# Minibinder mutations against a Unionidae C-type lectin domain-containing protein

A tryptophan on one of the target's helices sat at the centre of this site, flanked by leucines and isoleucines, with charged residues and a loop nearby. The target was a C-type lectin domain-containing protein from Unionidae (possibly one domain of it), and the binder was an 84-residue, three-helix minibinder. All structures were predicted, and all outcomes were computed from their interfaces rather than measured.

Target sequence: MSKLRQILLLSFIFCFGVVESSYRRHRRPNLIQRIEMGLNRIWSHVGKKICPEQYDLYAGDGGPFCYKIITEFCKNWTSARELCLAEGADLMTFTEKNFQEFREIIKDLYNIHAFECGPYAWVGATDATTDSVWLLVTGARLVDNSVMWATGEPGLGSSGKNCGILDGANLDFYMADENCEREAIPICQLILG

Starting binder: SEEENKKEAKELEKELKKDYKKISLKELKKHYEFFQDQAKKAKIFKKQAEDSDDEDVKEFYELAVMVIKIGLKLSAEYIKKKSQ

This is the structural model for those sequences.
């Protein structure tokens, strides 16, 4: 407890006393940088306790939530959803507030680490109940002019294309309609509540 | 502990006052914006921190909030002083 407190708060307390001469002369972080370091350590500690193991925290606009991008699995839409539900999560959905930032997270991950079944990821969106009426797995309606849709999506005459997919090969990870039996990586989302 | 948090916050307030007497209005505005951004992060973590059964999480969250409040108060105060 006391040792953990000192480690987390080192930039507030011990930077003034223990290393003052070294930092002051050449590479001393200024007071705001020390405060930032201390707050970031606190946020990291709090964030570590928020999400389950293997889930990362999204704390930007339209959050918070926990997510897990499962690049080693190739699943059809239903199997991907069942995998997420088994962990107490569901397939990832987006809002206007979080879509662009999260799309960049996915793009950055793909640039570093290949997805097992190519640059395709499932979205928790489907029109299987009523054709051309897109619903998120949360039950909310996905409007046709949503920023998530790639230009020209969802497509016309796409019988059998009843599931939402992020397409990194052709659409810069914007969403399209796709055959629900196609394989793509799951992204699981756990809403904090 | 709450007493440790209050002591550390008082020391921070003292050091911030020293710095804010010396730095420019431009830098003070950057400090104010920094603490505004940190307040947004605190709002995101608030429910989970307050509902946590880990007392360290609650204690450190409370310290972070104290630090942010002090920073906002002092930066705003010194911006006003230097703008006159």
């Amino acid at each position: 407890m006391s040792k953990l407190r000192q480690i987390l708060l080192l930039s507030f307390i011990f930077c003034f006393g223990v290393v003052e001469s070294s930092y002051r002369r050449h590479r001393r972080p200024n007071l705001i940088q020390r405060i930032e370091m201390g707050l970031n350590r606190i946020w990291s500690h709090v964030g570590k306790k928020i999400c389950p193991e293997q889930y990362d925290l999204y704390a930007g606009d339209g959050g918070p939530f926990c997510y897990k991008i499962i690049t080693e699995f190739c699943k059809n839409w239903t199997s991907a959803r069942e995998l997420c539900l088994a962990e107490g999560a569901d397939l990832m959905t987006f809002t206007e507030k979080n879509f662009q930032e999260f799309r960049e997270i996915i793009k950055d991950l793909y640039n570093i680490h290949a997805f097992e079944c190519g640059p395709y990821a499932w979205v928790g969106a489907t029109d299987a109940t009523t054709d051309s009426v897109w619903l998120l797995v949360t039950g909310a309606r996905l409007v046709d002019n949503s920023v998530m849709w790639a230009t020209g999506e969802p497509g016309l005459g796409s019988s059998g294309k009843n599931c939402g997919i992020l397409d990194g090969a052709n659409l810069d990870f914007y969403m399209a309609d796709e055959n629900c039996e196609r394989e793509a990586i799951p992204i699981c989302q756990l809403i904090l509540g | 502990s709450e007493e440790e948090n209050k002591k550390e916050a008082k020391e921070l307030e003292k050091e911030l006052k020293k710095d804010y007497k010396k730095i420019s209005l431009k830098e003070l505005k950057k400090h104010y914006e920094f603490f505004q951004d940190q307040a947004k992060k605190a709002k995101i973590f608030k429910k989970q921190a307050e509902d946590s059964d880990d007392e360290d999480v609650k204690e450190f969250y409370e310290l972070a909030v104290m630090v942010i409040k002090i920073g906002l108060k002092l930066s705003a105060e010194y911006i006003k002083k230097k703008s006159q």

The starting design, which served as the first lead, surrounded that tryptophan, W43, with its second and third helices. Mutations always refer to the binder.

## H31→F

Binder H31, in helix 2, lay against target I32. Phenylalanine here was predicted to leave the complex about as stable as before. The new ring touched the same isoleucine, so its greater hydrophobicity apparently added little, and the lead stayed.

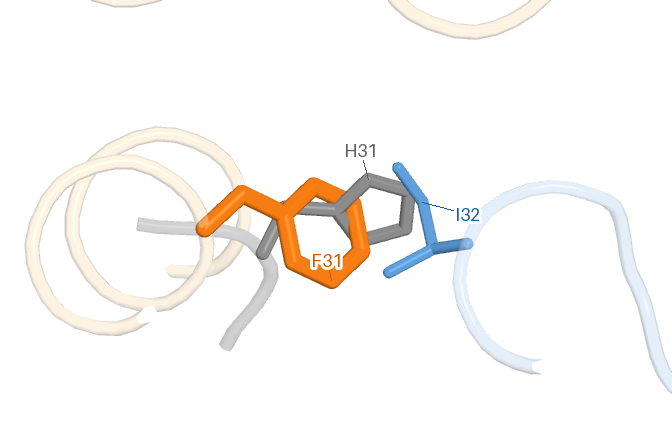
H31→F beside target I32, with the old side chain gray, the new one orange and target residues blue. The close-ups each come from a single predicted structure, whose polar contacts are dashed; the description keeps to bonds found in a majority of the models.

## A64→K

Binder A64, in helix 3, nestled against target I42 and W43. The mutation was predicted to destabilize the complex and was dropped. The binder could no longer be placed reliably, leaving the lysine's contacts unknown. A long, charged side chain probably could not fit this snug hydrophobic spot.

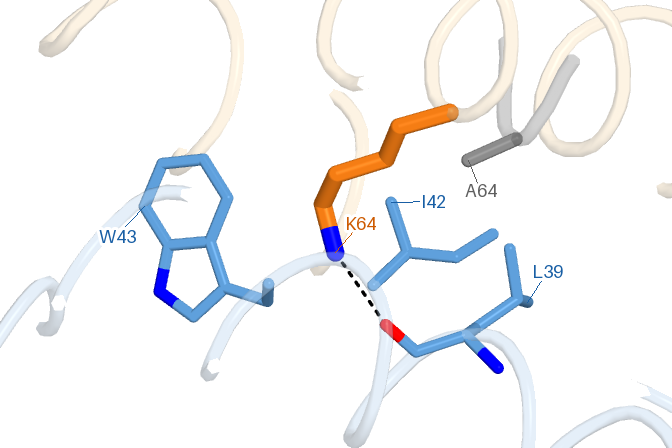
A64→K with target L39, I42 and W43.

## N5→E + L63→M

Binder N5 hydrogen-bonded to target R5, which binder L63 only grazed. Predicted stability hardly moved, and neither mutation was kept. E5 rested against the arginine without that bond, while M63 reached target R5, L8, F12 and I42. Binder I68 lost touch with target W43, so gains and losses may have cancelled.

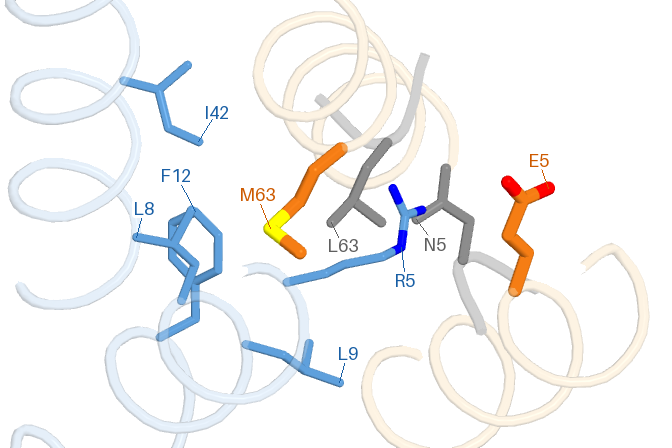
N5→E + L63→M with target R5, L8, L9, F12 and I42.

## K47→M + E59→Q

Binder K47 brushed target G193, and binder E59 formed a salt bridge with target R5. This design was predicted to be about as stable as the current lead, which it did not replace. M47 had no lasting contact and Q59 only skimmed the arginine, suggesting that the bridge was dispensable.

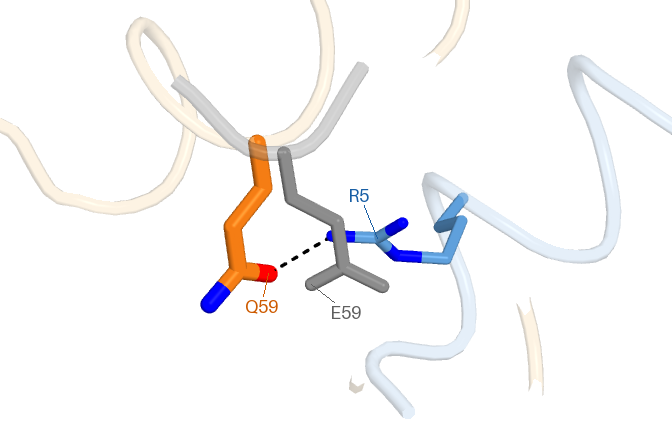
E59→Q beside target R5.

## E8→N + F34→I

Binder E8 lightly touched target L9 and I13, while binder F34 covered target I32, I35, E36 and L39. The pair made no appreciable difference to predicted stability and was set aside. N8 grazed target F14 and F16, and I34 retained I32 and E36. New hydrogen bonds from binder Q38 and K41 to target N40 may have offset the reduced packing.

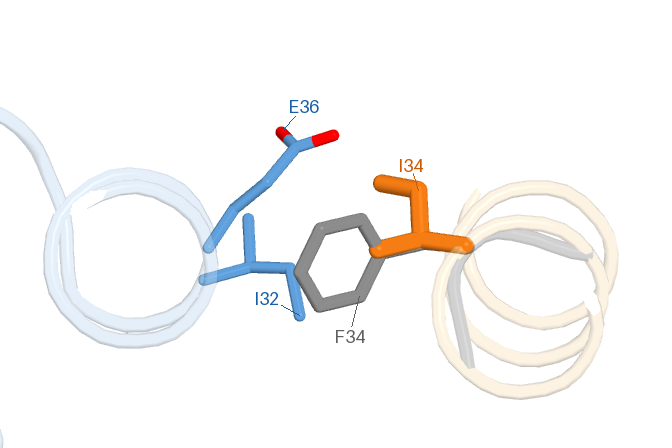
F34→I with target I32 and E36, the old binder overlaid on the new pose.

## D56→E

Binder D56, in helix 3, made only glancing contact with target H45. Glutamate was predicted to stabilize the complex, and this design became the current lead. E56 touched target M1, hydrogen-bonded to H45 and formed a salt bridge with K49. The extra methylene probably brought the same negative charge within reach of these partners.

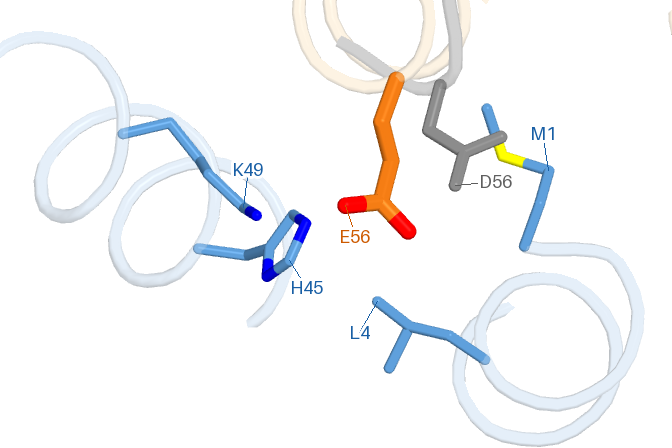
D56→E with target M1, L4, H45 and K49.

## S1→W

Binder S1, at the N-terminus, just reached target R5. With tryptophan there, predicted stability was essentially unchanged, and the lead was retained. W1 leaned on the arginine, but binder E59 lost its salt bridge to it, perhaps trading one interaction for another.

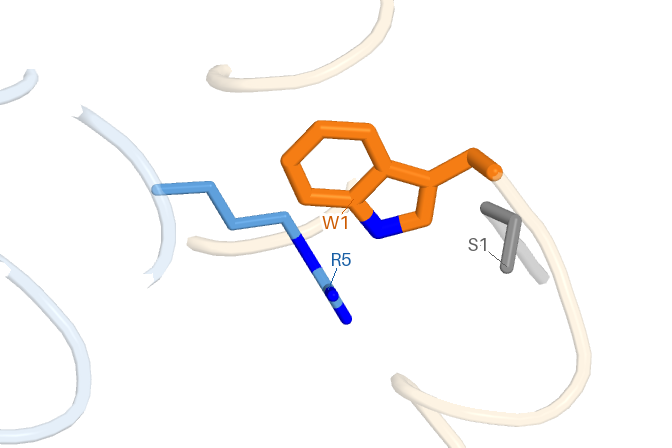
S1→W beside target R5.

## K47→A

In the current lead, binder K47 hydrogen-bonded to the backbone of target G193. Shortening it to alanine was predicted to destabilize the complex, so lysine stayed. A47 made no sustained contact, and the salt bridge between binder K40 and target D61 disappeared. Methionine had been tolerated alongside E59→Q, when the lysine only brushed G193, so either side-chain length or the hydrogen bond in this lead may have mattered.

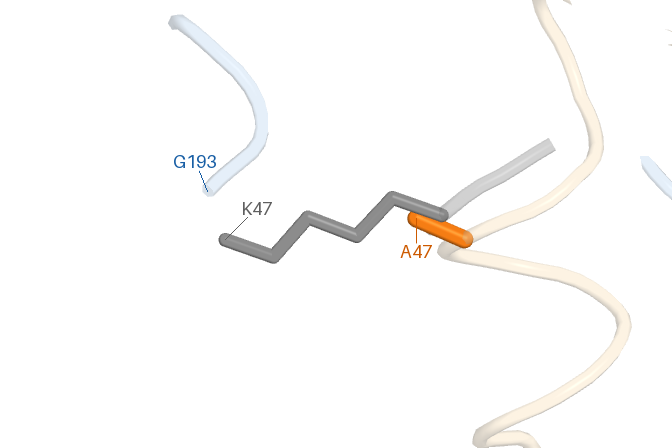
K47→A beside target G193.

## F60→H + I68→S

Binder F60 sat among target L4, R5, L8 and H45, and binder I68 touched target W43. Together the mutations were predicted to destabilize the complex severely and were discarded. H60 kept only L4 and H45, S68 lost steady contact, and salt bridges to target R5 and D61 vanished. Making two hydrophobic contact residues polar was the likely cause, though their shares could not be separated.

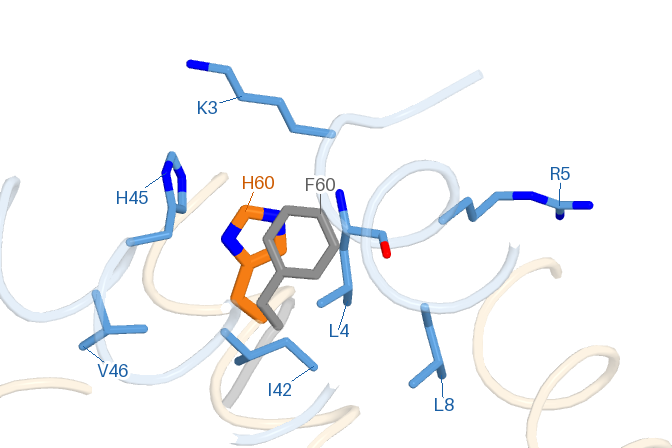
F60→H among target residues including L4, R5, L8 and H45.

## D54→G

Binder D54, in a loop, formed a salt bridge with target K49. Glycine was predicted to be roughly neutral for stability and was not adopted. The bridge was gone, as was the one from binder K40 to target D61, but binder K41 gained hydrogen bonds to the backbone of target A59 and G60. These may have compensated.

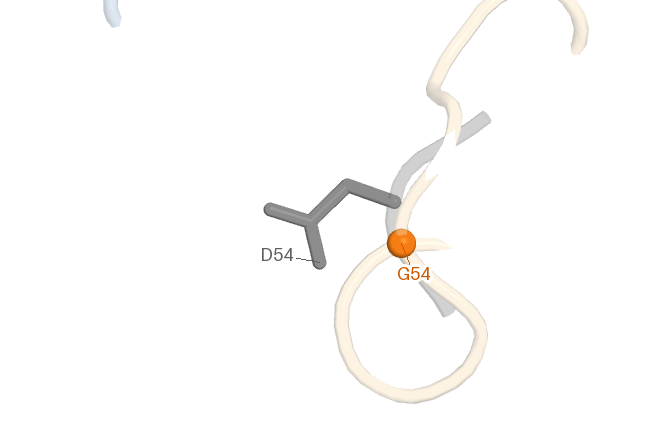
D54→G with the old binder overlaid on the new pose and no target residue near enough to draw.

## L12→I + L63→W

Binder L12 rested on target I35, and binder L63 on target I42. The combination was predicted to destabilize the complex and was rejected. Binder I12 moved to target I13, while W63 touched target L9, F12 and I42. Contacts with target I35, D61 and P64 were lost elsewhere. The indole may have been too bulky where flexible methionine had fitted, but the mutation at position 12 could also have been responsible.

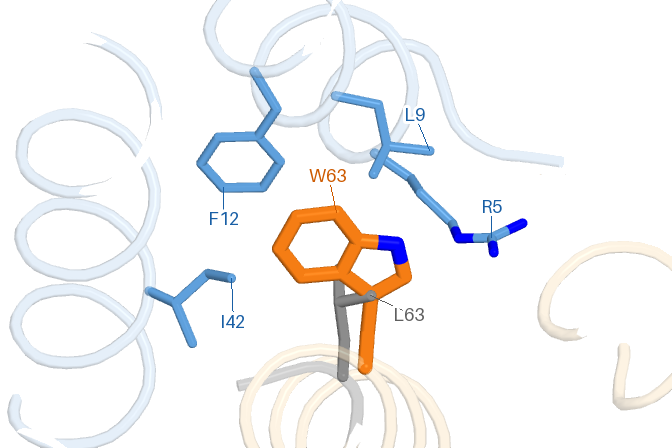
L63→W with target R5, L9, F12 and I42.

## E4→W + F45→Y

Binder E4 formed a salt bridge with target R5, and binder F45 lay among target W43, I50, L57, A59 and P64. The predicted effect was to destabilize the complex, so the lead was unchanged. W4 found no steady partner, and Y45 exchanged target P64 for V46. The lost bridge, a hydroxyl in hydrophobic surroundings, or both could explain the result.

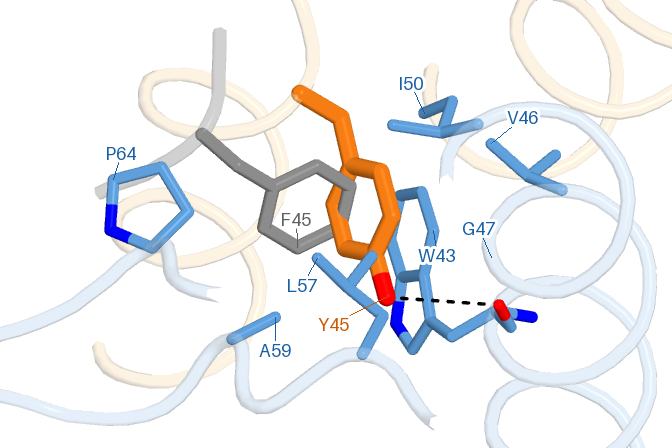
F45→Y with target W43, V46, G47, I50, L57, A59 and P64.

## I44→N + F45→L

Binder I44 lay along target loop residues A59, G60, G63 and P64, next to binder F45 in its hydrophobic patch. This pair was predicted to stabilize the complex substantially and became the current lead. N44 hydrogen-bonded to the backbone of target A59 and G60, while L45 kept W43, L57, A59 and P64 but gave up I50. An amide plausibly suited the loop's exposed backbone, and the smaller leucine may have eased the fit. Neither mutation was tested alone.

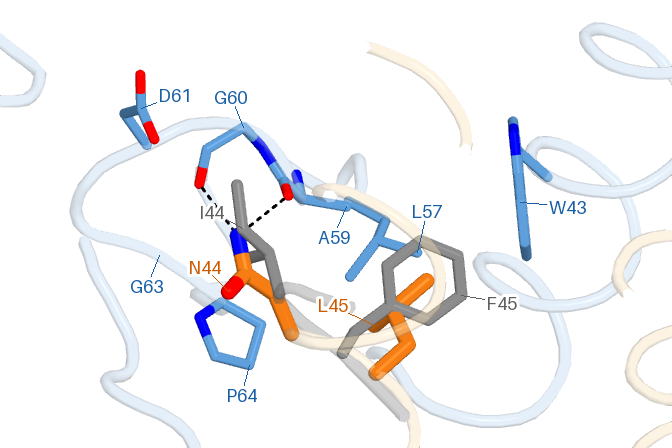
I44→N + F45→L with target W43, L57, A59, G60, D61, G63 and P64.

## Q38→R + A42→H

Binder Q38 touched target L39 and hydrogen-bonded to W43, which binder A42 also contacted. These mutations were predicted to destabilize the complex and were not carried forward. R38 bonded to target N40 instead, H42 stayed against the tryptophan, and contacts with target I32 and I50 were lost elsewhere. Larger side chains may have crowded helix 2 away from the target.

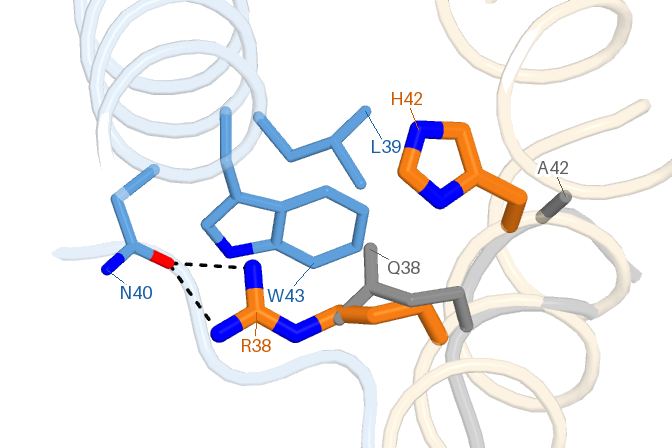
Q38→R + A42→H with target L39, N40 and W43.

## E11→R + L12→F

Binder E11 contacted target I13, while binder L12 now only skimmed target I13 and I35. Predicted stability stayed about level, and the lead stood. R11 had no consistent partner, and the new phenylalanine reached target F14 and I35. Binder E8 lost its contacts with target R5 and L9, possibly cancelling any gain.

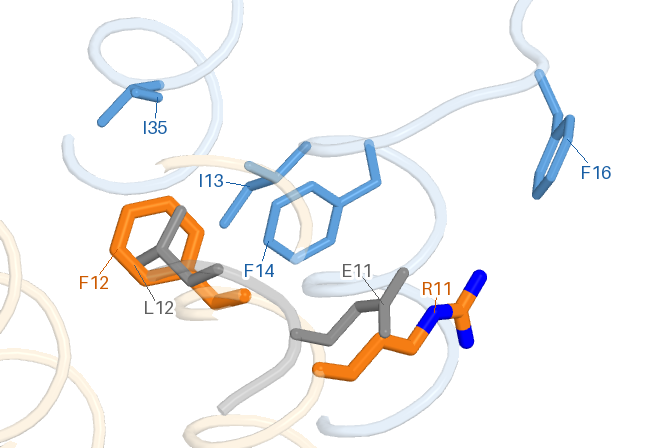
E11→R + L12→F with target I13, F14, F16 and I35.

## L16→S

Binder L16, in helix 1, lay against target L31 and I35. Serine was predicted to have little effect on stability and was not kept. It only grazed L31, and the pose shifted: binder E15 gained a salt bridge with target R34 as bonds to target R5 were lost. Helix 1 appeared able to settle in more than one way.

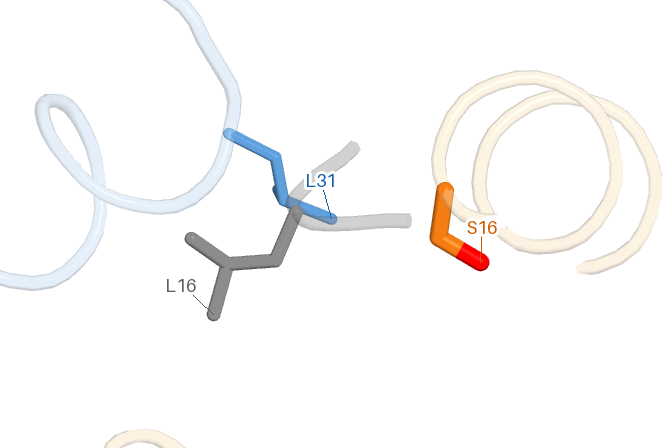
L16→S beside target L31, with the old binder overlaid on the new pose.

## F34→I + F35→I

Binder F34 touched target I32, E36 and L39, and binder F35 touched target I32 and I35. The two isoleucines were predicted to stabilize the complex, making this design the current lead. Position 34 kept only target E36, and position 35 only target I35. In helix 1, however, binder E15 reached target I13, Y20 reached L31, and D19 formed a salt bridge with R34. Removing the rings may have let that helix settle better. F34→I had been neutral with E8→N on an earlier lead, so neither mutation could take sole credit.

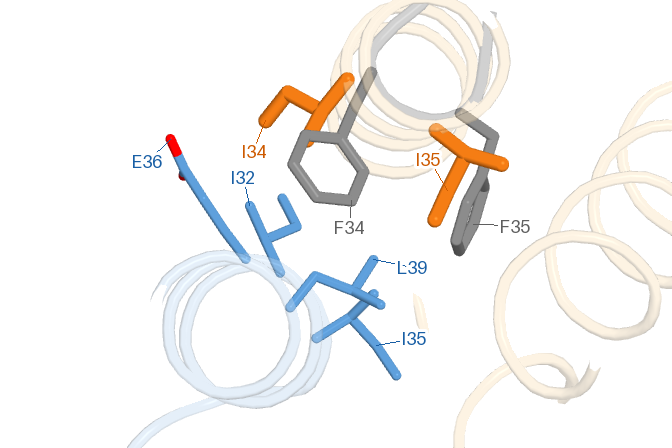
F34→I + F35→I with target I32, I35, E36 and L39.

## The resulting design

The best design overall carried D56→E, I44→N + F45→L and F34→I + F35→I. It was predicted to form a far more stable complex than the starting binder, with a confidently modelled interface.

Final binder: SEEENKKEAKELEKELKKDYKKISLKELKKHYEIIQDQAKKAKNLKKQAEDSDDEEVKEFYELAVMVIKIGLKLSAEYIKKKSQ

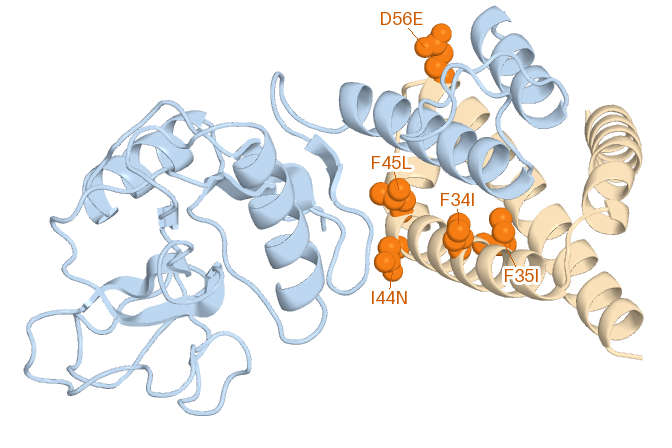
The whole final complex, with the target pale blue, the binder pale orange and side chains that differ from the start as orange spheres.

## What the predictions favored

Around target W43, the predictions favored small residues at binder positions 42 and 64, a hydrogen-bonding glutamine at 38 and leucine at 45. Hydrophobic F60, L63, V67 and I68 covered the target's nonpolar helical surfaces, and isoleucines at 34 and 35 were preferred together over phenylalanines. Much of this evidence came from paired mutations.

At the edges, the favored design had polar side chains that reached specific partners: glutamate at 56 for target K49, asparagine at 44 for the backbone of target A59 and G60, and lysine at 47 near target G193. Binder positions 1, 16, 31 and 54 tolerated the substitutions tried.

The predictions argued against lysine at 64, alanine at 47, enlarging 38 and 42 together and, most strongly, making 60 and 68 polar together. Designs containing tyrosine at 45 or tryptophan at 63 also fared worse, and added aromatic bulk never brought a predicted gain.